# Shaping a minibinder against a Chlorella SRPBCC protein

The target was an SRPBCC domain-containing protein from Chlorella, possibly just one domain of it.

Target sequence: MGLLTGNICTEIDIDASPDAVWAVLADGGRYADWNPFITQLDGELKAGGKLTMTAKPPGHSGGTFKPTLLTVAPGKELRWRGSLPIPGLFVGEHYFVLEPSAAGKTHLIHGENFKGLLVPMVGGMLKATEVGFSEMNSALKKRVEAAAAAK

The site was largely hydrophobic, comprising the target's N-terminus, a stretch from His60 to Phe65, a loop from Leu84 to Leu89, and a partly helical segment from Leu117 to Met125. The binder had 64 residues and three helices.

Starting binder: QDIVEYFEELIEDGNREALAEVAEEVLELLKEYEEKNDDKDDNPFMVEIMREIEKYLEKLEKAQ

This is the structural model for those sequences.
């Protein structure tokens, strides 16, 4: 049961409020300006909405996915689910959870739960994806904190 | 669902020959998908997935 499932979970502390983090995270049209991992995020941000998302794990060419949004809770949670076109190969549920950690600060949990036949076959790509999550977290932190300092 | 449960049993049993047969079947499905969609989609992600599967097959053969 757990042999075809897996999880990536990364975390980072951001010296800005959850609303400030959300303003950058939810602005998909600007992702190419700052995000080293998700280079495109187009679509209407609402539960049930469809996205066009391009992801580029370090050392890989990457690809474009059309996930469906599950949760869009401003300042709290952004979550979507996507799959490869062939059923049973790979389903991933990608999430960002914003927790207030102190006055004006945020603890970000950024992860993905996944399942499918590919999970034991693509370990190298999954490890690269985990690095990509961490690189995105750092870039998000930098952009959000720079915006807060300029106000 | 039935193929997922079957594959999980193969992993638990260490049945490398059957694991390789499933992985080869997945590789063939991906190749067929790429052939049918090469004019409309250019998604290098699928090519890299196929290479990862080939590495997995090599590991299964070496472990014998």
């Amino acid at each position: 049961m757990g042999l075809l499932t897996g999880n990536i979970c990364t975390e980072i502390d951001i010296d800005a409020s959850p609303d400030a983090v959300w303003a950058v995270l939810a602005d998909g049209g600007r992702y190419a300006d700052w995000n080293p991992f998700i280079t495109q995020l187009d679509g209407e941000l609402k539960a049930g909405g469809k996205l066009t998302m391009t992801a580029k794990p370090p050392g890989h060419s990457g690809g474009t996915f059309k996930p469906t949004l599950l949760t869009v809770a401003p300042g709290k949670e952004l979550r979507w689910r996507g799959s490869l076109p062939i059923p049973g190969l790979f389903v991933g549920e990608h999430y960002f959870v914003l927790e207030p950690s102190a006055a004006g600060k945020t603890h970000l949990i950024h992860g993905e739960n996944f399942k499918g036949l590919l999970v034991p076959m693509v370990g190298g790509m999954l490890k690269a994806t985990e690095v990509g999550f961490s690189e995105m977290n750092s870039a998000l932190k930098k952009r959000v904190e720079a915006a807060a300092a300029a106000k | 669902q039935d193929i997922v449960e079957y594959f999980e049993e193969l992993i638990e049993d260490g049945n490398r020959e059957a694991l390789a047969e499933v992985a080869e079947e997945v590789l063939e499905l991906l190749k067929e998908y790429e052939e049918k969609n090469d004019d409309k989609d250019d998604n290098p992600f699928m090519v890299e997935i196929m290479r990862e599967i080939e590495k997995y097959l090599e590991k299964l053969e070496k472990a014998q």

All complexes here were modeled, and all binding outcomes were predicted from those models rather than measured. Each step was compared with the working design, the best so far.

## Step 1

V26T + F45L + E52K came out behind in the prediction and was discarded. In binder helix 3, Leu45 lacked the phenylalanine's reach to target Leu84 and Met125 and its backbone hydrogen bond with Gly62. Lys52 lost the glutamate's hydrogen bonds to the backbone of target Gly124 and Met125. In helix 2, polar Thr26 only grazed target Leu89. Any of these losses could have mattered.

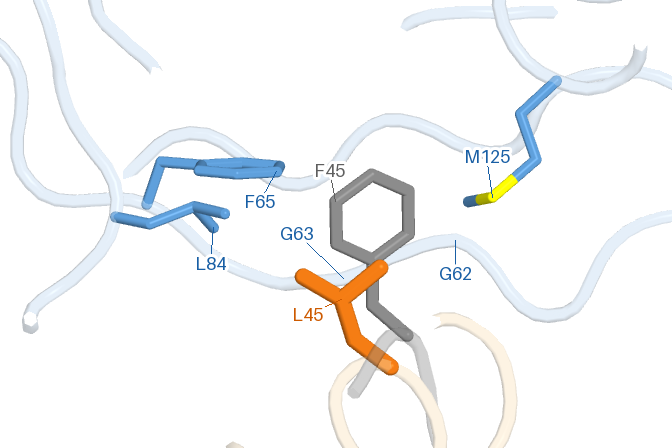
F45L near target Gly62, Phe65, Leu84 and Met125, with the old side chain gray, the new one orange and target residues blue. In every panel, a dashed line is a polar contact in that particular model; only those that persist from model to model count as bonds in the text.

## Step 2

With M46H + I53V, predicted affinity was essentially unchanged, so the working design stayed. Both changes loosened helix 3 contacts: His46 merely brushed target Pro85, and the shorter Val53 kept Met121 but lost Leu118. Those contacts appeared dispensable here.

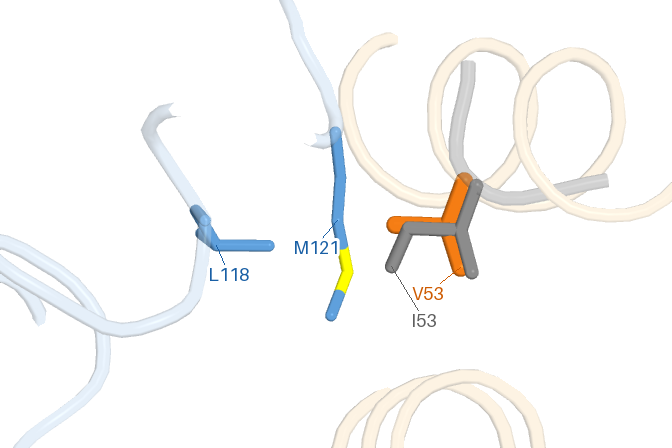
I53V beside target Leu118 and Met121.

## Step 3

L29A + D42L raised predicted affinity and became the working design. In the binder loop before helix 3, Asp42 had made no lasting contact, whereas Leu42 nestled against target Phe65 and Pro85, whose nonpolar rings suit a leucine. Binder Asp41 gained a backbone hydrogen bond with target Thr64, while Phe45 lost its bond with Gly62. Position 29 remained marginal, making Leu42 the likelier contributor, though it was not tested alone.

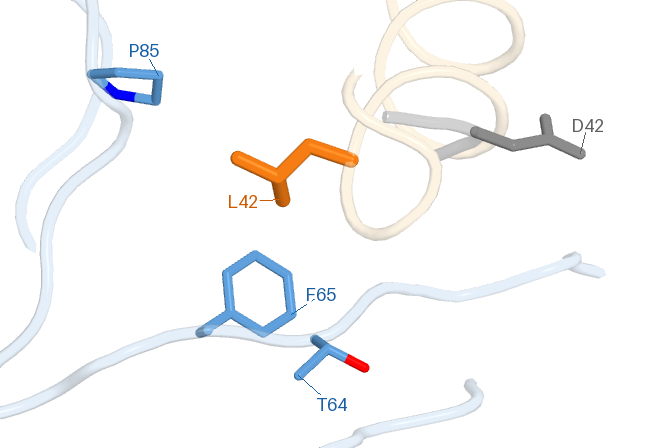
D42L near target Thr64, Phe65 and Pro85, with the old binder overlaid on the new pose.

## Step 4

Predicted affinity fell sharply with E8L + Y33M, and the pair was dropped. In helix 1, Leu8 still met target Leu4 but could not replace the glutamate's hydrogen bond to the Leu3 backbone. In helix 2, Met33 kept target Ile86 but lost Pro85. Binder Ile3 and Val4 also let go of target Leu117, suggesting that helix 1 had shifted.

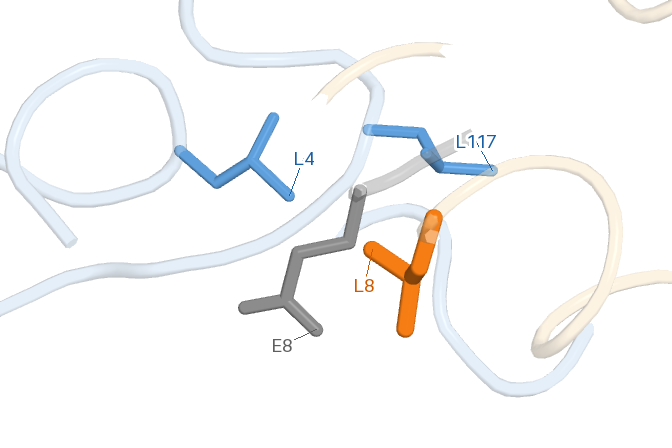
E8L near target Leu4 and Leu117, with the old binder overlaid on the new pose.

## Step 5

I53V + Y56D came out far behind in the prediction and was not kept. The Tyr56 ring in helix 3 had covered target Pro120 and Met121; Asp56 reached only Met121, bringing a charge to a nonpolar patch. Binder Phe7 lost both residues too. Since Val53 had been tolerated in step 2, suspicion fell mainly on Y56D.

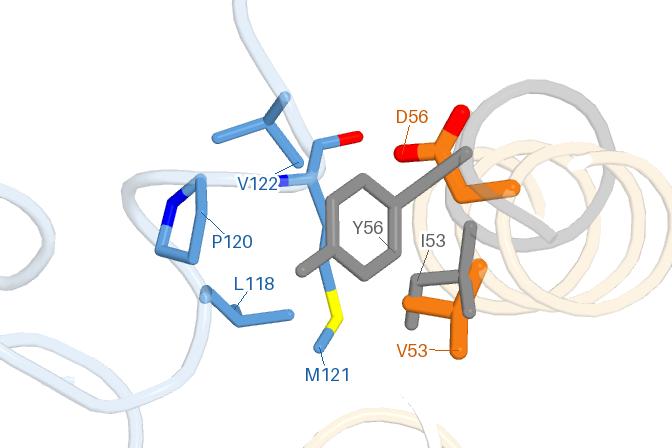
Y56D and I53V near target Leu118, Pro120 and Met121.

## Step 6

I3M + V4W left predicted affinity about level and was set aside. At the start of helix 1, Met3 preserved the contact with target Leu117. Trp4 retained the valine's partners, added target Gly88, Lys115 and Gly116, and hydrogen-bonded to the Gly88 backbone. There was room for a large ring, but the extra contacts brought no evident benefit.

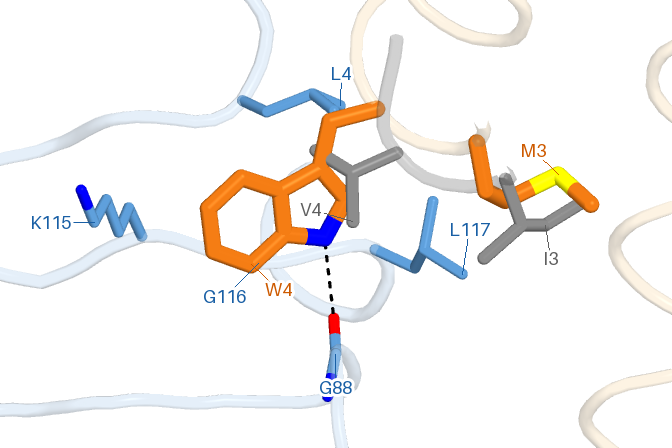
V4W and I3M near target Leu4, Gly88 and Leu117.

## Step 7

For V4A + I53V + Y56T, predicted affinity was lower, and the working design stood. Binder Ala4 lost target Leu117, and Val53 again lost Leu118. Thr56 hydrogen-bonded to the target's Met121 backbone but left Pro120. One polar bond apparently could not offset three smaller side chains on a hydrophobic surface.

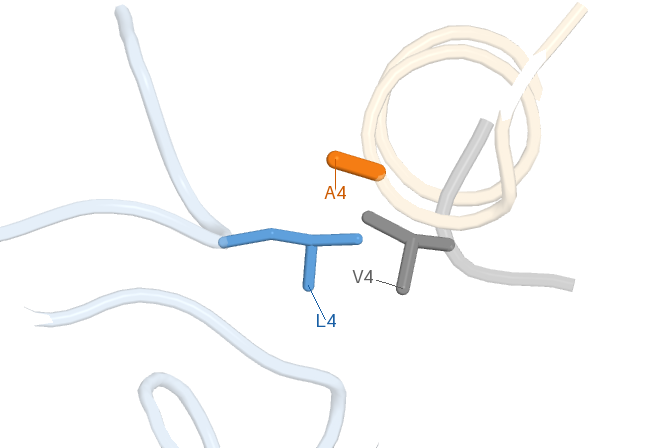
V4A beside target Leu4, with the old binder overlaid on the new pose.

## Step 8

F7E + E12W made little difference to predicted affinity and was not adopted. In helix 1, Phe7 had spanned target Leu4, Leu117, Pro120 and Met121, whereas Glu7 only skimmed Leu4. Trp12 lost the glutamate's contact with target Leu3. The contacts did not explain why such losses were tolerated.

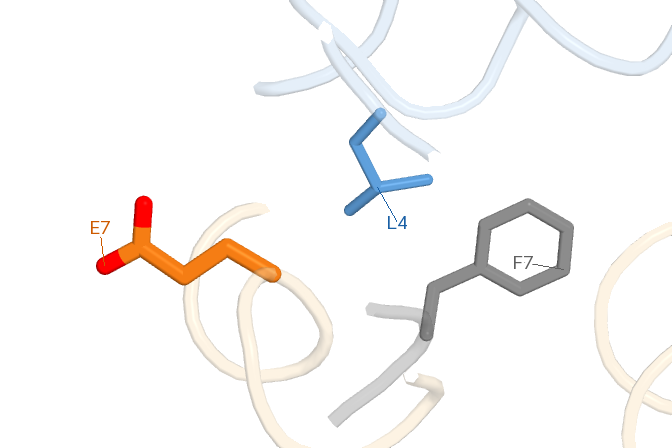
F7E beside target Leu4, with the old binder overlaid on the new pose.

## Step 9

D41L + L42W lowered predicted affinity, so neither change was retained. In the binder loop, Trp42 kept target Phe65 and Pro85 and added Leu84. Leu41 still touched target Thr64, but without the backbone hydrogen bond. The bulkier pair may have fitted the loop less comfortably despite its greater reach.

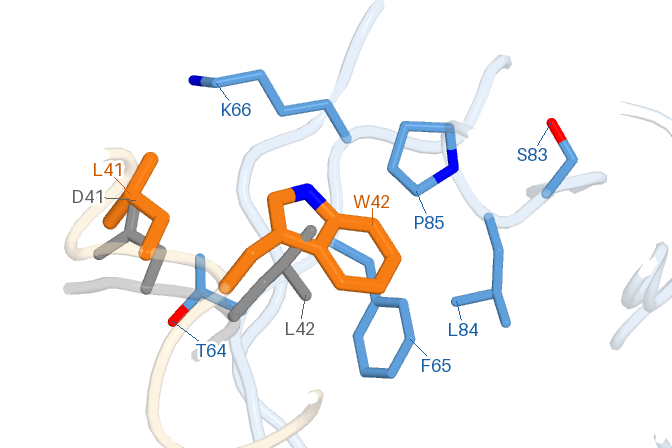
L42W and D41L near target Thr64, Phe65, Leu84 and Pro85.

## Step 10

D41H + P44S + E52Y came out ahead in the prediction and became the working design. Binder Tyr52 kept the glutamate's contacts with target Val122, Gly124 and Met125 and its bond to the Met125 backbone, while trading a hydrogen bond with Gly124 for one with His60. Binder Glu48 gave up its own bond to His60. His41 lost the backbone bond with target Thr64, and Ser44 stayed peripheral. Tyrosine, offering both a nonpolar face and a hydroxyl, was the plausible but unproven source of the gain.

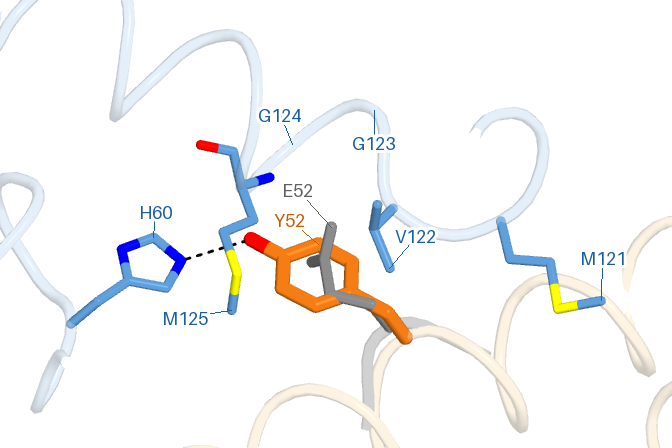
E52Y near target His60, Val122, Gly124 and Met125.

## Step 11

With E8L + Y52Q, predicted affinity fell steeply, and the pair was rejected. Binder Gln52 held only target Val122, losing the tyrosine's hydrogen bonds and its cover of Gly124 and Met125. Leu8 had no stable contact where glutamate had met target Leu3 and Leu4. Both helices gave up contacts, so the cost could not be assigned to one change.

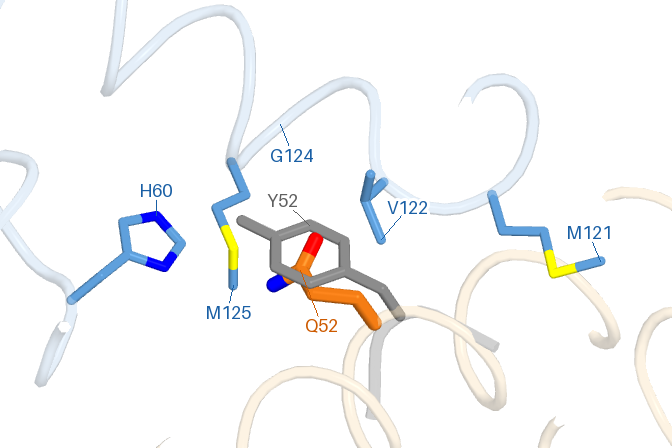
Y52Q near target His60, Val122, Gly124 and Met125.

## Step 12

L30Y + I49F + I53N finished far behind in the prediction and was abandoned. The model could not place this binder reliably, so its new contacts were unknown. Binder Leu30 had rested against target Ile86 and Leu89, Ile49 against Leu118 and Met125, and Ile53 against Leu118 and Met121. Two bulky rings and a polar amide may have disrupted this hydrophobic center.

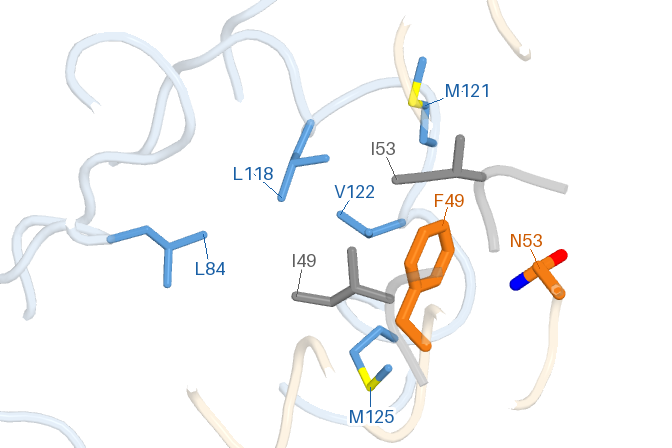
I49F and I53N near target Leu118, Met121 and Met125.

## Step 13

Predicted affinity held roughly steady with E8I + L30V, leaving the working design in place. Binder Ile8 kept target Leu4 but lost Leu3, and Val30 drew back from Ile86 and Leu89. Binder His41 formed the backbone bond with target Thr64, perhaps compensating. Glutamate was thus not indispensable at position 8, despite the two setbacks involving leucine.

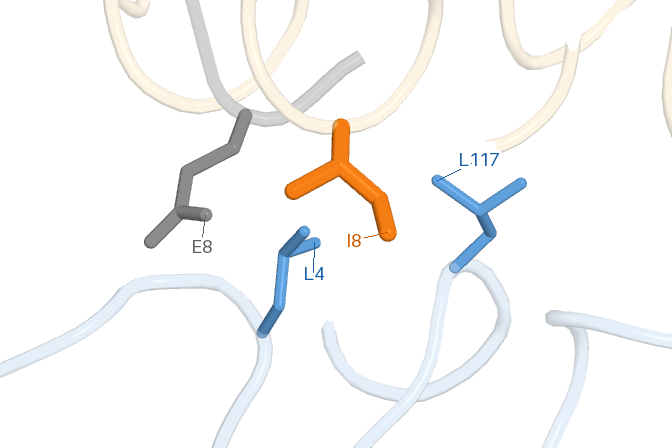
E8I near target Leu4 and Leu117, with the old binder overlaid on the new pose.

## Step 14

H41Q + I49Y gave lower predicted affinity and was not carried forward. Binder Gln41 hydrogen-bonded to target Thr64, and Tyr49 added Leu84 and Val122 to the isoleucine's partners. However, binder Phe45 lost target Leu84 and Leu30 lost Ile86. The large ring may have displaced its neighbors.

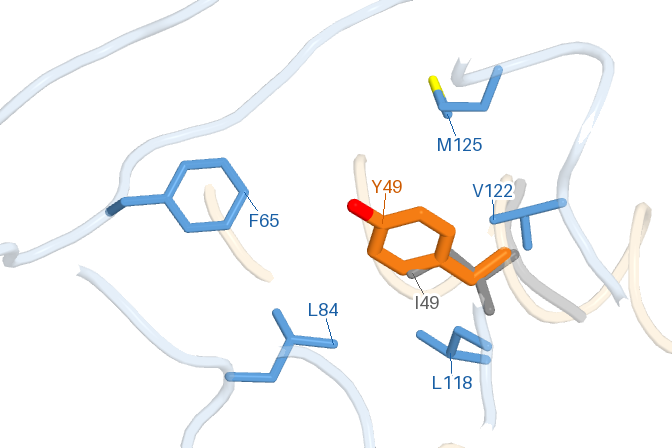
I49Y among target Leu84, Leu118, Val122 and Met125.

## Step 15

Predicted affinity rose with I11L + H41G, which became the working design. In helix 1, Leu11 kept target Leu3 and added Leu4, although binder Glu8 lost Leu3. Gly41 made the backbone hydrogen bond with target Thr64, which histidine had only grazed. Glycine's flexibility may have eased that approach, but the two contributions were not separated.

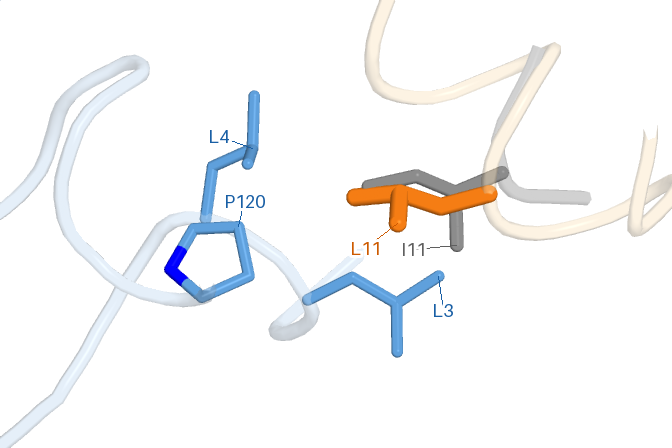
I11L near target Leu3, Leu4 and Pro120.

## Step 16

Y33W + Y56T + Q64L came out well behind in the prediction, a large drop, and was discarded. Binder Trp33 added target Ile86 to Pro85, but Thr56 lost Pro120 and scarcely reached Met121. Binder Ile3 and Val4 slipped off target Leu117. The binder's terminal position 64 made no lasting contact before or after.

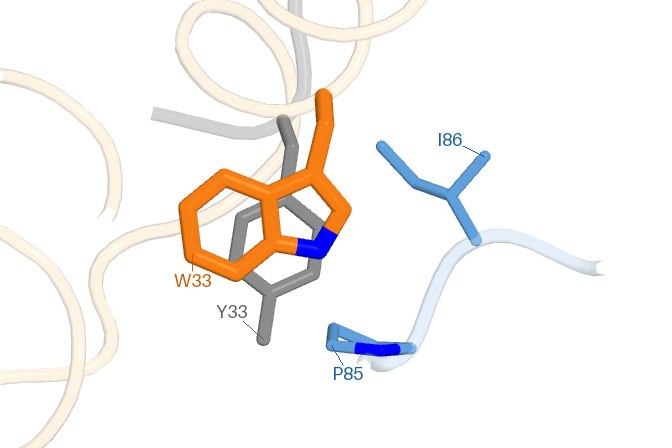
Y33W beside target Pro85 and Ile86.

## Step 17

For Y33W + E54K + Y56T, predicted affinity was much lower, and the working design remained. Binder position 54 stayed clear of the target, while Trp33, Thr56 and the start of helix 1 behaved as in step 16. The repetition implicated the shared pair, and steps 5 and 7 made the loss of Tyr56 the stronger suspect.

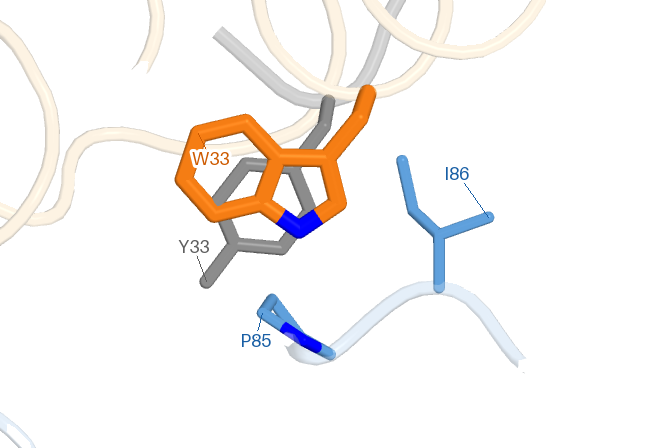
Y33W next to target Pro85 and Ile86.

## Step 18

V4A + L30I + Y52I lowered predicted affinity and was dropped. Binder Ile30 preserved leucine's contacts, but Ala4 lost target Gly88 and loosened from Leu117. Ile52 still met target Val122 and Met125, yet lost His60 and Gly124 and had no hydroxyl for hydrogen bonding. Hydrophobicity alone may have been insufficient there, though V4A confounded the comparison.

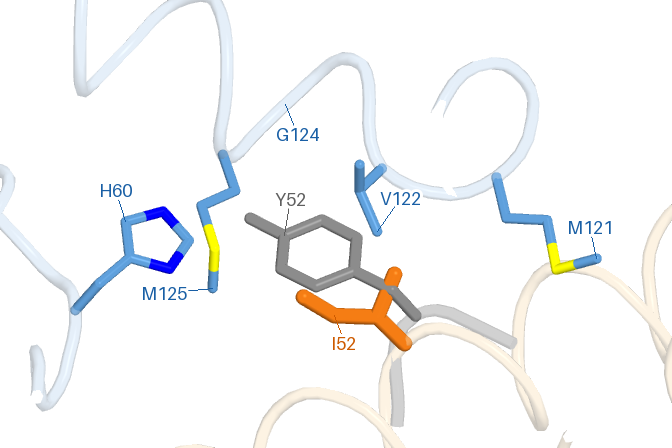
Y52I near target His60, Val122, Gly124 and Met125.

## The resulting design

The best design came from step 15 and differed from the start by I11L + L29A + D41G + D42L + P44S + E52Y. Its predicted affinity was far higher than the starting binder's, and its interface was modeled with confidence.

Final binder: QDIVEYFEELLEDGNREALAEVAEEVLEALKEYEEKNDDKGLNSFMVEIMRYIEKYLEKLEKAQ

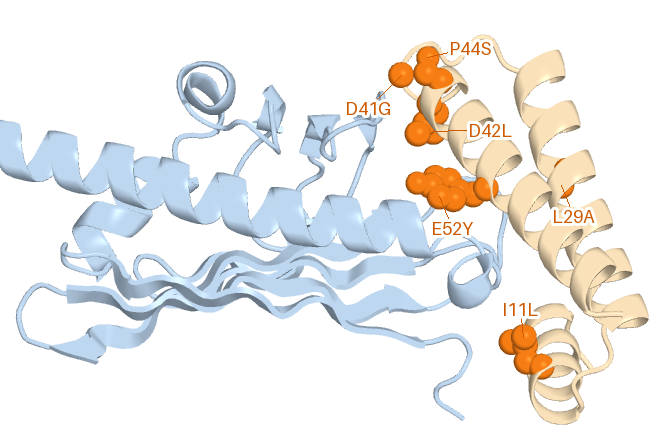
The final complex, with the target pale blue, the binder pale orange and side chains that differ from the start as orange spheres.

## What this target wants from a binder

The predictions favored a hydrophobic face centered on binder helix 3: Phe45 against target Phe65, Leu84 and Met125, medium-sized aliphatic residues at 49 and 53 near Leu118, and Tyr56 over Pro120 and Met121. At binder position 52 they favored tyrosine, which combined nonpolar contact with hydrogen bonds to target His60 and Met125. Binder Glu48 supplied hydrogen bonds to target Ser61.

In the binder loop, the favored pairing was Gly41, bonded through its backbone to target Thr64, and Leu42 against Phe65 and Pro85. Binder Leu30 and Tyr33 covered the target loop around Pro85 and Ile86, and Leu11 met target Leu3 and Leu4. Helix 1 otherwise tolerated considerable variation.

The predictions argued against small or charged residues at binder position 56, replacing Tyr52, aromatic bulk at 49, leucine at 8 and alanine at 4. These changes always came with others, so each warning remained an inference. Additional contacts alone did not reliably raise predicted affinity.